Student: How does a binder hold a site that mixes acidic side chains, aromatic rings and exposed backbone? The target is a DUF1488 domain-containing protein from Gammaproteobacteria.

Target sequence: MNQSILFSDQVTWDEATGMVEFHAHQSGMLIVCLVSLEKLAQLAYQKEVSKQEAIPMFDSVRFDIEEIAEALIEDESFDEQGKIVIR

Starting minibinder: MSERARNFYEELRKFQARAAADPGRFAEAIRELAELEREILAERDLNELRRRLRDLRRRYGVA

Backbone model:
């Protein structure tokens, strides 16, 4: 069943994983998404991204990240905790 | 304008610049992009607008 995937504007830093956290909703269910600093640097054509640069960098490549996350959600590529992890 | 909407607007403007550089190839896309631009600036549903821009990119072979 193909249901709309709706991303929220909010983005935060997740200290536990050292990744940027953002959220999607599908069928009323919250989907937690994480993207690594390494992947952010790759998408932004940068050698590396620090923690302090992470959220501004995420904002600069957000279109691409949401495309990746949507594809993973549609492919049902959730990890053991039900999250989408983009490395 | 939110940072998310700003990023989507910047991606749209990149596509518009590409289309202006090759107007024969992108003649119909220019009109569709102008419509999307108006909708982004009016703060329409960003999830729908992202998908429409993605579909345009795929249709015209733009990364």
């Amino acid at each position: 069943m193909n249901q709309s995937i709706l991303f929220s504007d909010q983005v935060t830093w997740d200290e536990a994983t050292g990744m940027v956290e953002f959220h999607a909703h599908q069928s009323g269910m919250l989907i937690v998404c994480l993207v690594s600093l390494e992947k952010l640097a790759q998408l932004a054509y940068q050698k590396e991204v620090s923690k302090q640069e992470a959220i501004p960098m995420f904002d600069s490549v957000r279109f691409d990240i949401e495309e990746i996350a949507e594809a993973l959600i549609e492919d049902e590529s959730f990890d053991e905790q039900g999250k989408i992890v983009i490395r | 304008m939110s940072e998310r909407a700003r990023n989507f607007y910047e991606e749209l403007r990149k596509f518009q610049a590409r289309a202006a550089a090759d107007p024969g190839r992108f003649a119909e896309a220019i009109r569709e992009l102008a419509e999307l631009e108006r909708e982004i600036l009016a703060e329409r549903d960003l999830n729908e607008l992202r998908r429409r821009l993605r579909d345009l990119r795929r249709r015209y072979g733009v990364a």

Tutor: It has to cover nonpolar surface while giving partners to the polar groups it takes out of water. All structures and binding changes here come from computation, not from laboratory measurement. Each design is compared with the parent, the best one so far.

Student: Would a binder with Arg50→Leu and Arg57→Met bind better or worse than the start?

Tutor: Far worse, by prediction. Both arginines lie on helix 3 against target Phe63, and Arg50 also forms salt bridges with target Glu66, Glu67 and Glu70. The variant has no reliable placement. Lost charge pairing is a plausible cause, but the swaps cannot be judged separately.

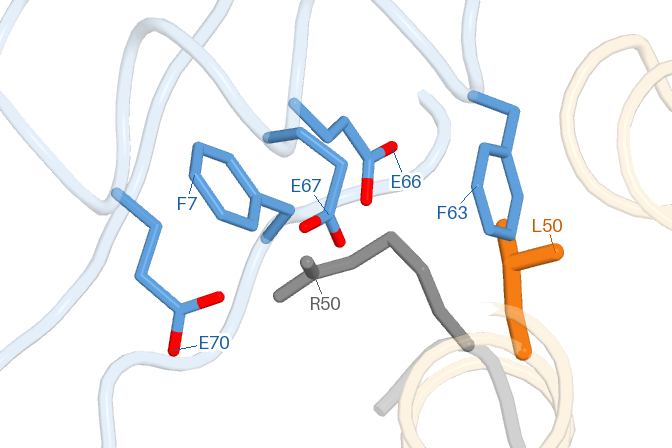
Arg50→Leu overlaid on the parent's pose, with the old side chain gray, the new one orange, and target Phe7, Phe63, Glu66, Glu67 and Glu70 blue. Only one of the repeated predictions is pictured each time, with dashes for its possible hydrogen bonds; the text counts only contacts that most of the models share.

Student: What happens to binding with Glu11→Val?

Tutor: It is predicted to improve, making this the parent. Both side chains rest on target Phe63 from helix 1, and nonpolar valine probably suits that ring better than a carboxylate does.

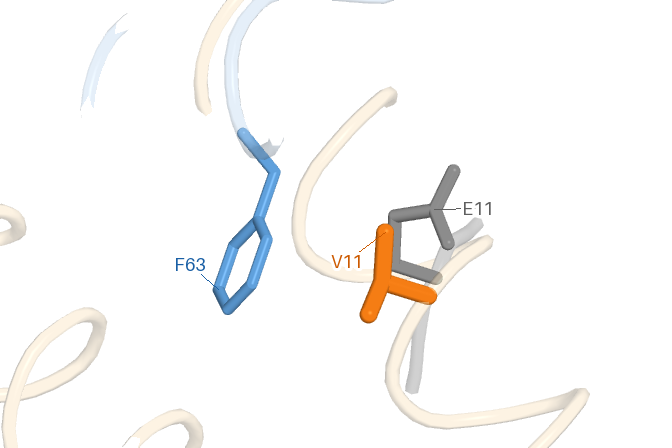
Glu11→Val beside target Phe63.

Student: Tighter or looser after Glu28→Gly and Ala63→Gln?

Tutor: Tighter, as modelled, and both carry forward. Neither binder position, 28 on helix 2 or 63 at the tail, keeps steady contact with the target before or after. Elsewhere, binder Arg58 gains a salt bridge to target Glu67 while Arg50 loses its own, and some other contacts lapse. None of this clearly explains the gain.

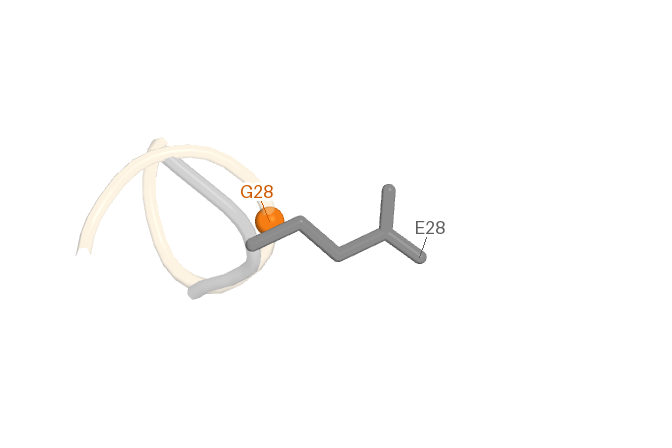
Glu28→Gly, with no target residue near enough to draw.

Student: Would Asn47→Glu bind better or worse than the parent?

Tutor: Far worse, in the prediction. On helix 3, Asn47 touches target Leu6 and hydrogen-bonds to the backbone of target Phe7. Glutamate keeps both contacts but brings negative charge near target Glu66, which suggests repulsion.

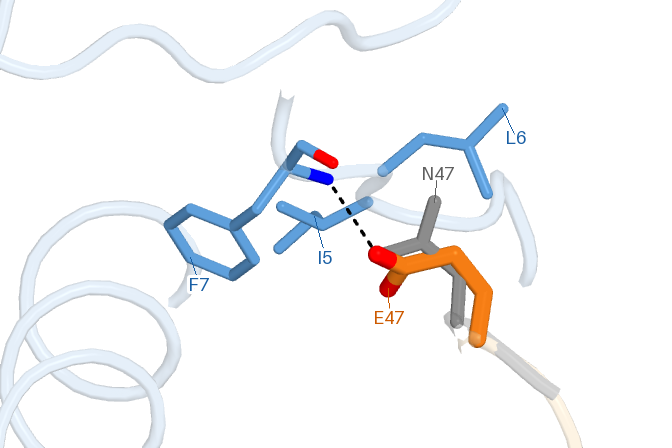
Asn47→Glu with target Ile5, Leu6 and Phe7.

Student: What happens if we go with Arg50→Lys?

Tutor: Predicted binding gets weaker. Lysine still pairs with target Glu66 and Glu70 but no longer lies against target Phe7. Charge alone seems insufficient, and arginine's reach and flat guanidinium group may matter too.

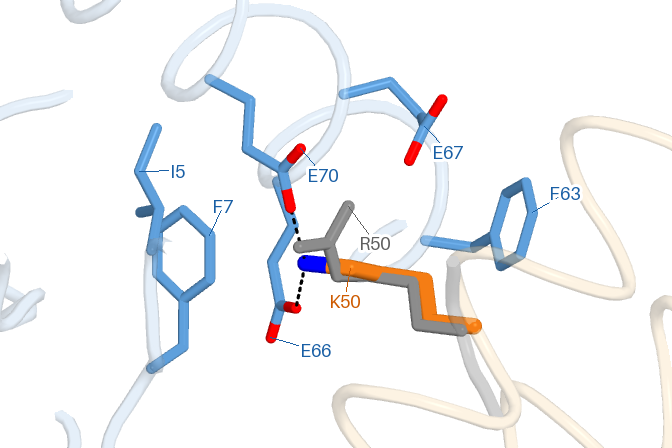
Arg50→Lys among target Phe7, Phe63, Glu66, Glu67 and Glu70.

Student: Tighter or looser after Arg4→Ala?

Tutor: Much looser, as computed. From helix 1, Arg4 bridges target Asp9 and Glu66 and leans on target Phe7 and Arg62. Alanine has neither the length nor the charge for that. The binder takes a different pose, in which Ala4 only grazes target Leu30.

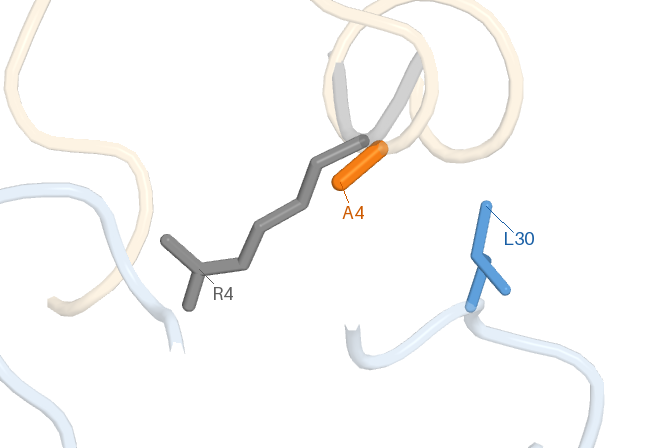
Arg4→Ala near target Leu30, with the parent overlaid on the new pose.

Student: Would Arg58→Asn bind better or worse?

Tutor: Better, by prediction, and it becomes the parent. This helix 3 position gives up its salt bridge to target Glu67 and makes no lasting contact. However, binder Arg50 regains that glutamate, and binder Phe8 returns to target Arg62. Perhaps the two arginines compete for one partner.

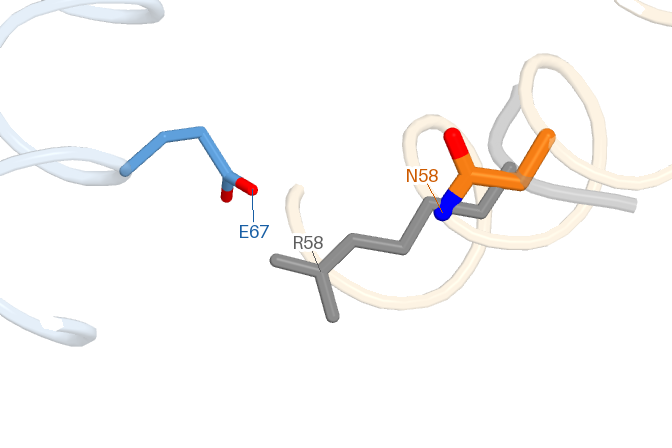
Arg58→Asn with target Glu67.

Student: What does Asn47→Glu do to binding in this parent?

Tutor: It is again expected to weaken greatly. The backbone hydrogen bond survives, but the carboxylate still sits near target Glu66, supporting the idea of repulsion.

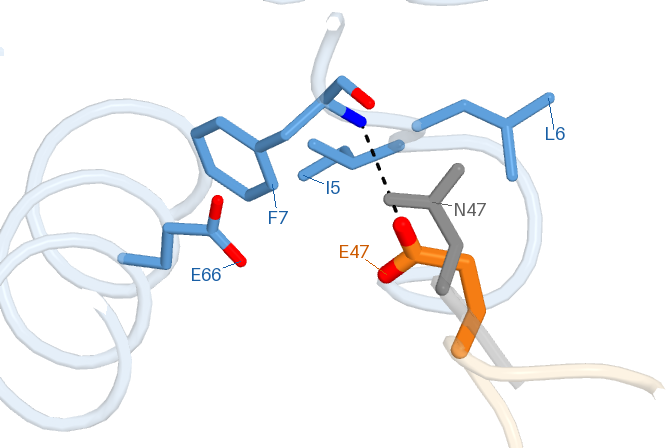
Asn47→Glu with target Ile5, Leu6, Phe7 and Glu66.

Student: Tighter or looser after Asn7→Leu?

Tutor: Far looser, as modelled. On helix 1, Asn7 hydrogen-bonds to the target backbone at Ser60 and Phe63 and touches target Arg62. A leucine side chain cannot make those bonds, which may be why no convincing complex emerges.

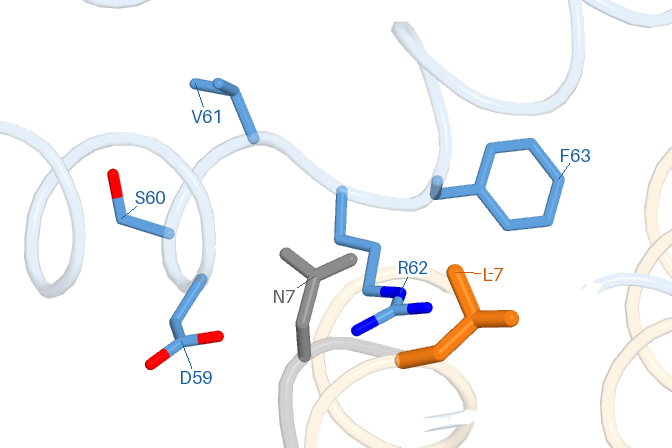
Arg-flanked target residues aside, Asn7→Leu is overlaid on the parent's pose beside target Asp59 through Phe63.

Student: Would Asn7→Arg bind better or worse?

Tutor: Far worse is the prediction, and its placement is uncertain. Arginine can donate hydrogen bonds, but it is probably too long to meet the backbone as the small amide does.

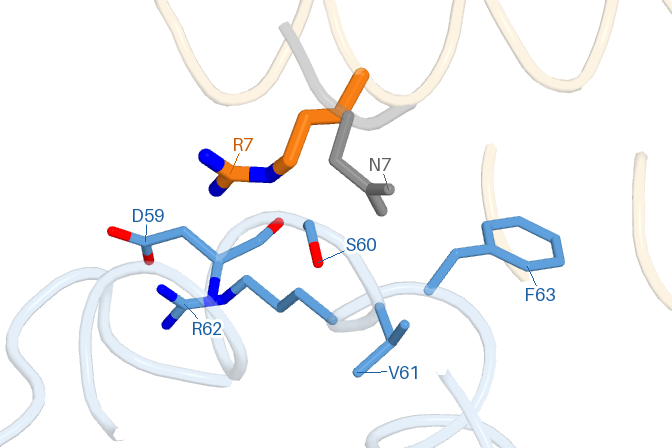
Asn7→Arg beside target Asp59 through Phe63.

Student: What happens with Arg4→His?

Tutor: Computed binding falls sharply. Histidine hydrogen-bonds to target Asp9 and still touches target Arg62, but loses both salt bridges and the contact with target Phe7. Shorter and mostly neutral, it apparently cannot span the two acids.

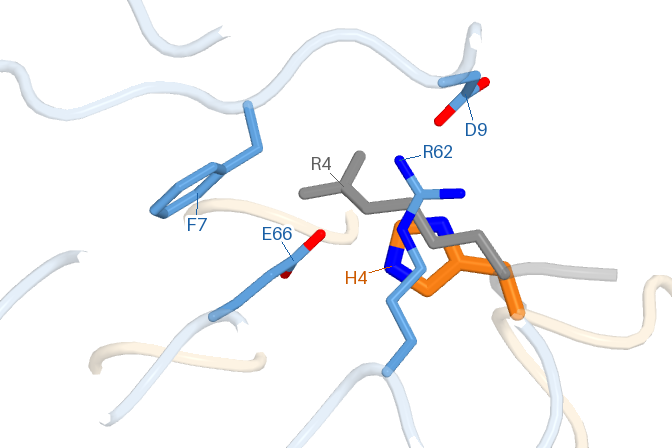
Arg4→His with target Phe7, Asp9, Arg62 and Glu66.

Student: Tighter or looser after Arg4→Trp with Asn47→Trp?

Tutor: Much looser, by prediction, with no dependable pose. Tryptophan cannot replace the salt bridges of binder Arg4, and it may crowd the target loop where Asn47 fits. Either swap, or both, could be responsible.

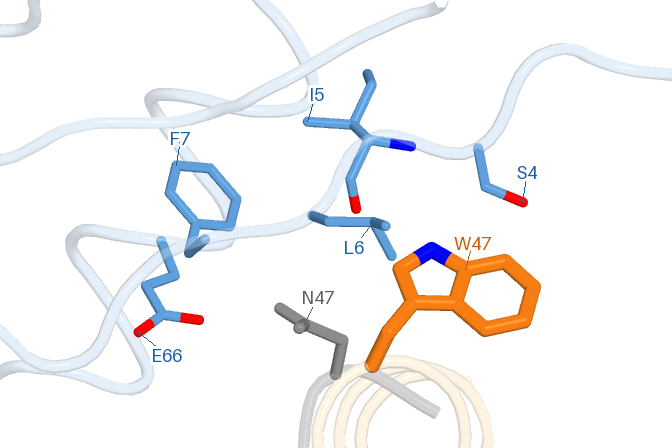
Asn47→Trp overlaid on the parent's pose, with target Ser4 through Phe7 and Glu66.

Student: Would Asn47→Leu bind better or worse?

Tutor: Far worse, as computed, and the binder cannot be placed with confidence. Leucine is only somewhat larger than asparagine, so the likely problem is that its side chain cannot hydrogen-bond to the backbone of target Phe7.

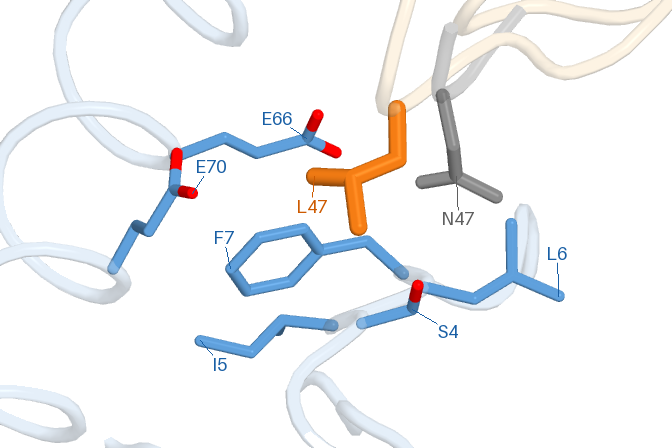
Asn47→Leu with target Ser4 through Phe7, Glu66 and Glu70.

Student: What happens with Arg50→Leu plus Arg54→Glu?

Tutor: Predicted binding gets much weaker, leaving no trustworthy pose. In the parent, both helix 3 arginines pair with target Glu67 and Glu70. Removing them and adding an acid presumably turns attraction into repulsion, though each swap's share is unknown.

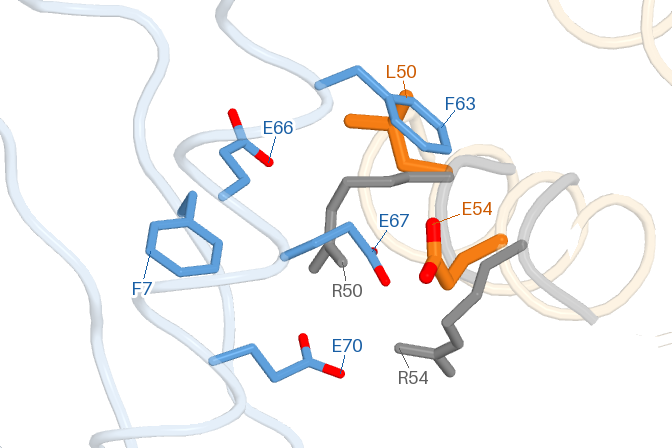
Arg50→Leu and Arg54→Glu overlaid on the parent's pose, with target Phe7, Phe63, Glu66, Glu67 and Glu70.

Student: Tighter or looser after Arg51→Lys?

Tutor: Neither, really, in the prediction, so the parent stays. On helix 3, Arg51 hydrogen-bonds to the backbone of target Ile5 and pairs with target Glu70. Lysine merely brushes them, suggesting that these contacts add little.

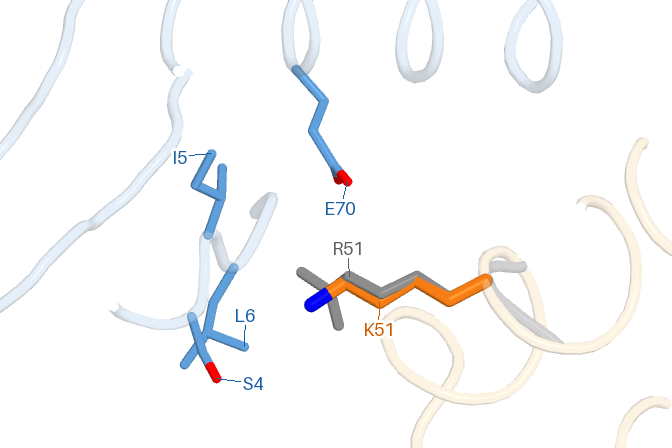
Arg51→Lys with target Ser4, Ile5, Leu6 and Glu70.

Student: Would Arg50→Tyr bind better or worse?

Tutor: Far worse, as modelled, with no settled placement. A ring might suit target Phe7 and Phe63, but it cannot form arginine's salt bridges with target Glu66, Glu67 and Glu70. Taken with lysine, this suggests that the position needs both charge and packing.

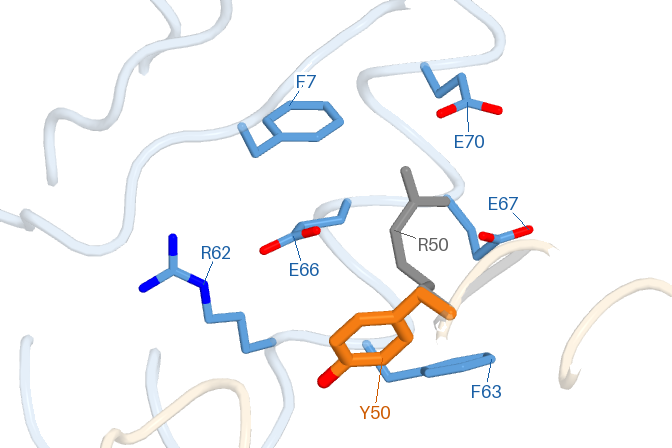
Arg50→Tyr among target Phe7, Arg62, Phe63, Glu66, Glu67 and Glu70.

Student: Which design is best overall?

Tutor: The one carrying Glu11→Val, Glu28→Gly, Arg58→Asn and Ala63→Gln. It is predicted to bind far better than the start, with a confidently modelled interface.

Its sequence: MSERARNFYEVLRKFQARAAADPGRFAGAIRELAELEREILAERDLNELRRRLRDLRNRYGVQ

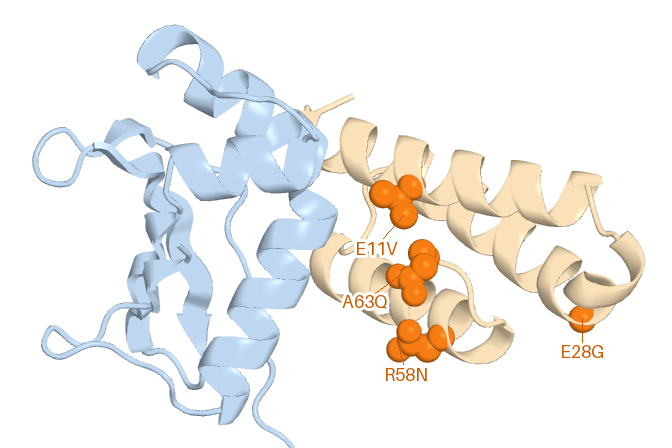
The final complex, with the target pale blue, the binder pale orange, and side chains that differ from the start as orange spheres.

Student: So what does this target want from a binder?

Tutor: The predictions favor arginine at binder positions 4 and 50, where one side chain can both pair with acids and lie against the target's rings. They favor asparagine at 7 and 47, a small, neutral amide that hydrogen-bonds to target backbone. Against target Phe63, they prefer valine to glutamate at binder position 11, alongside binder Phe8 and Leu53. Binder Arg54 also pairs with the target's glutamates, though no swap isolates it, while position 51 accepts lysine and 58 does better with asparagine than arginine.

They argue against an acid near target Glu66, against greasy or long replacements for Asn7 and Asn47 of the binder, and against shortening or neutralizing its Arg4 and Arg50.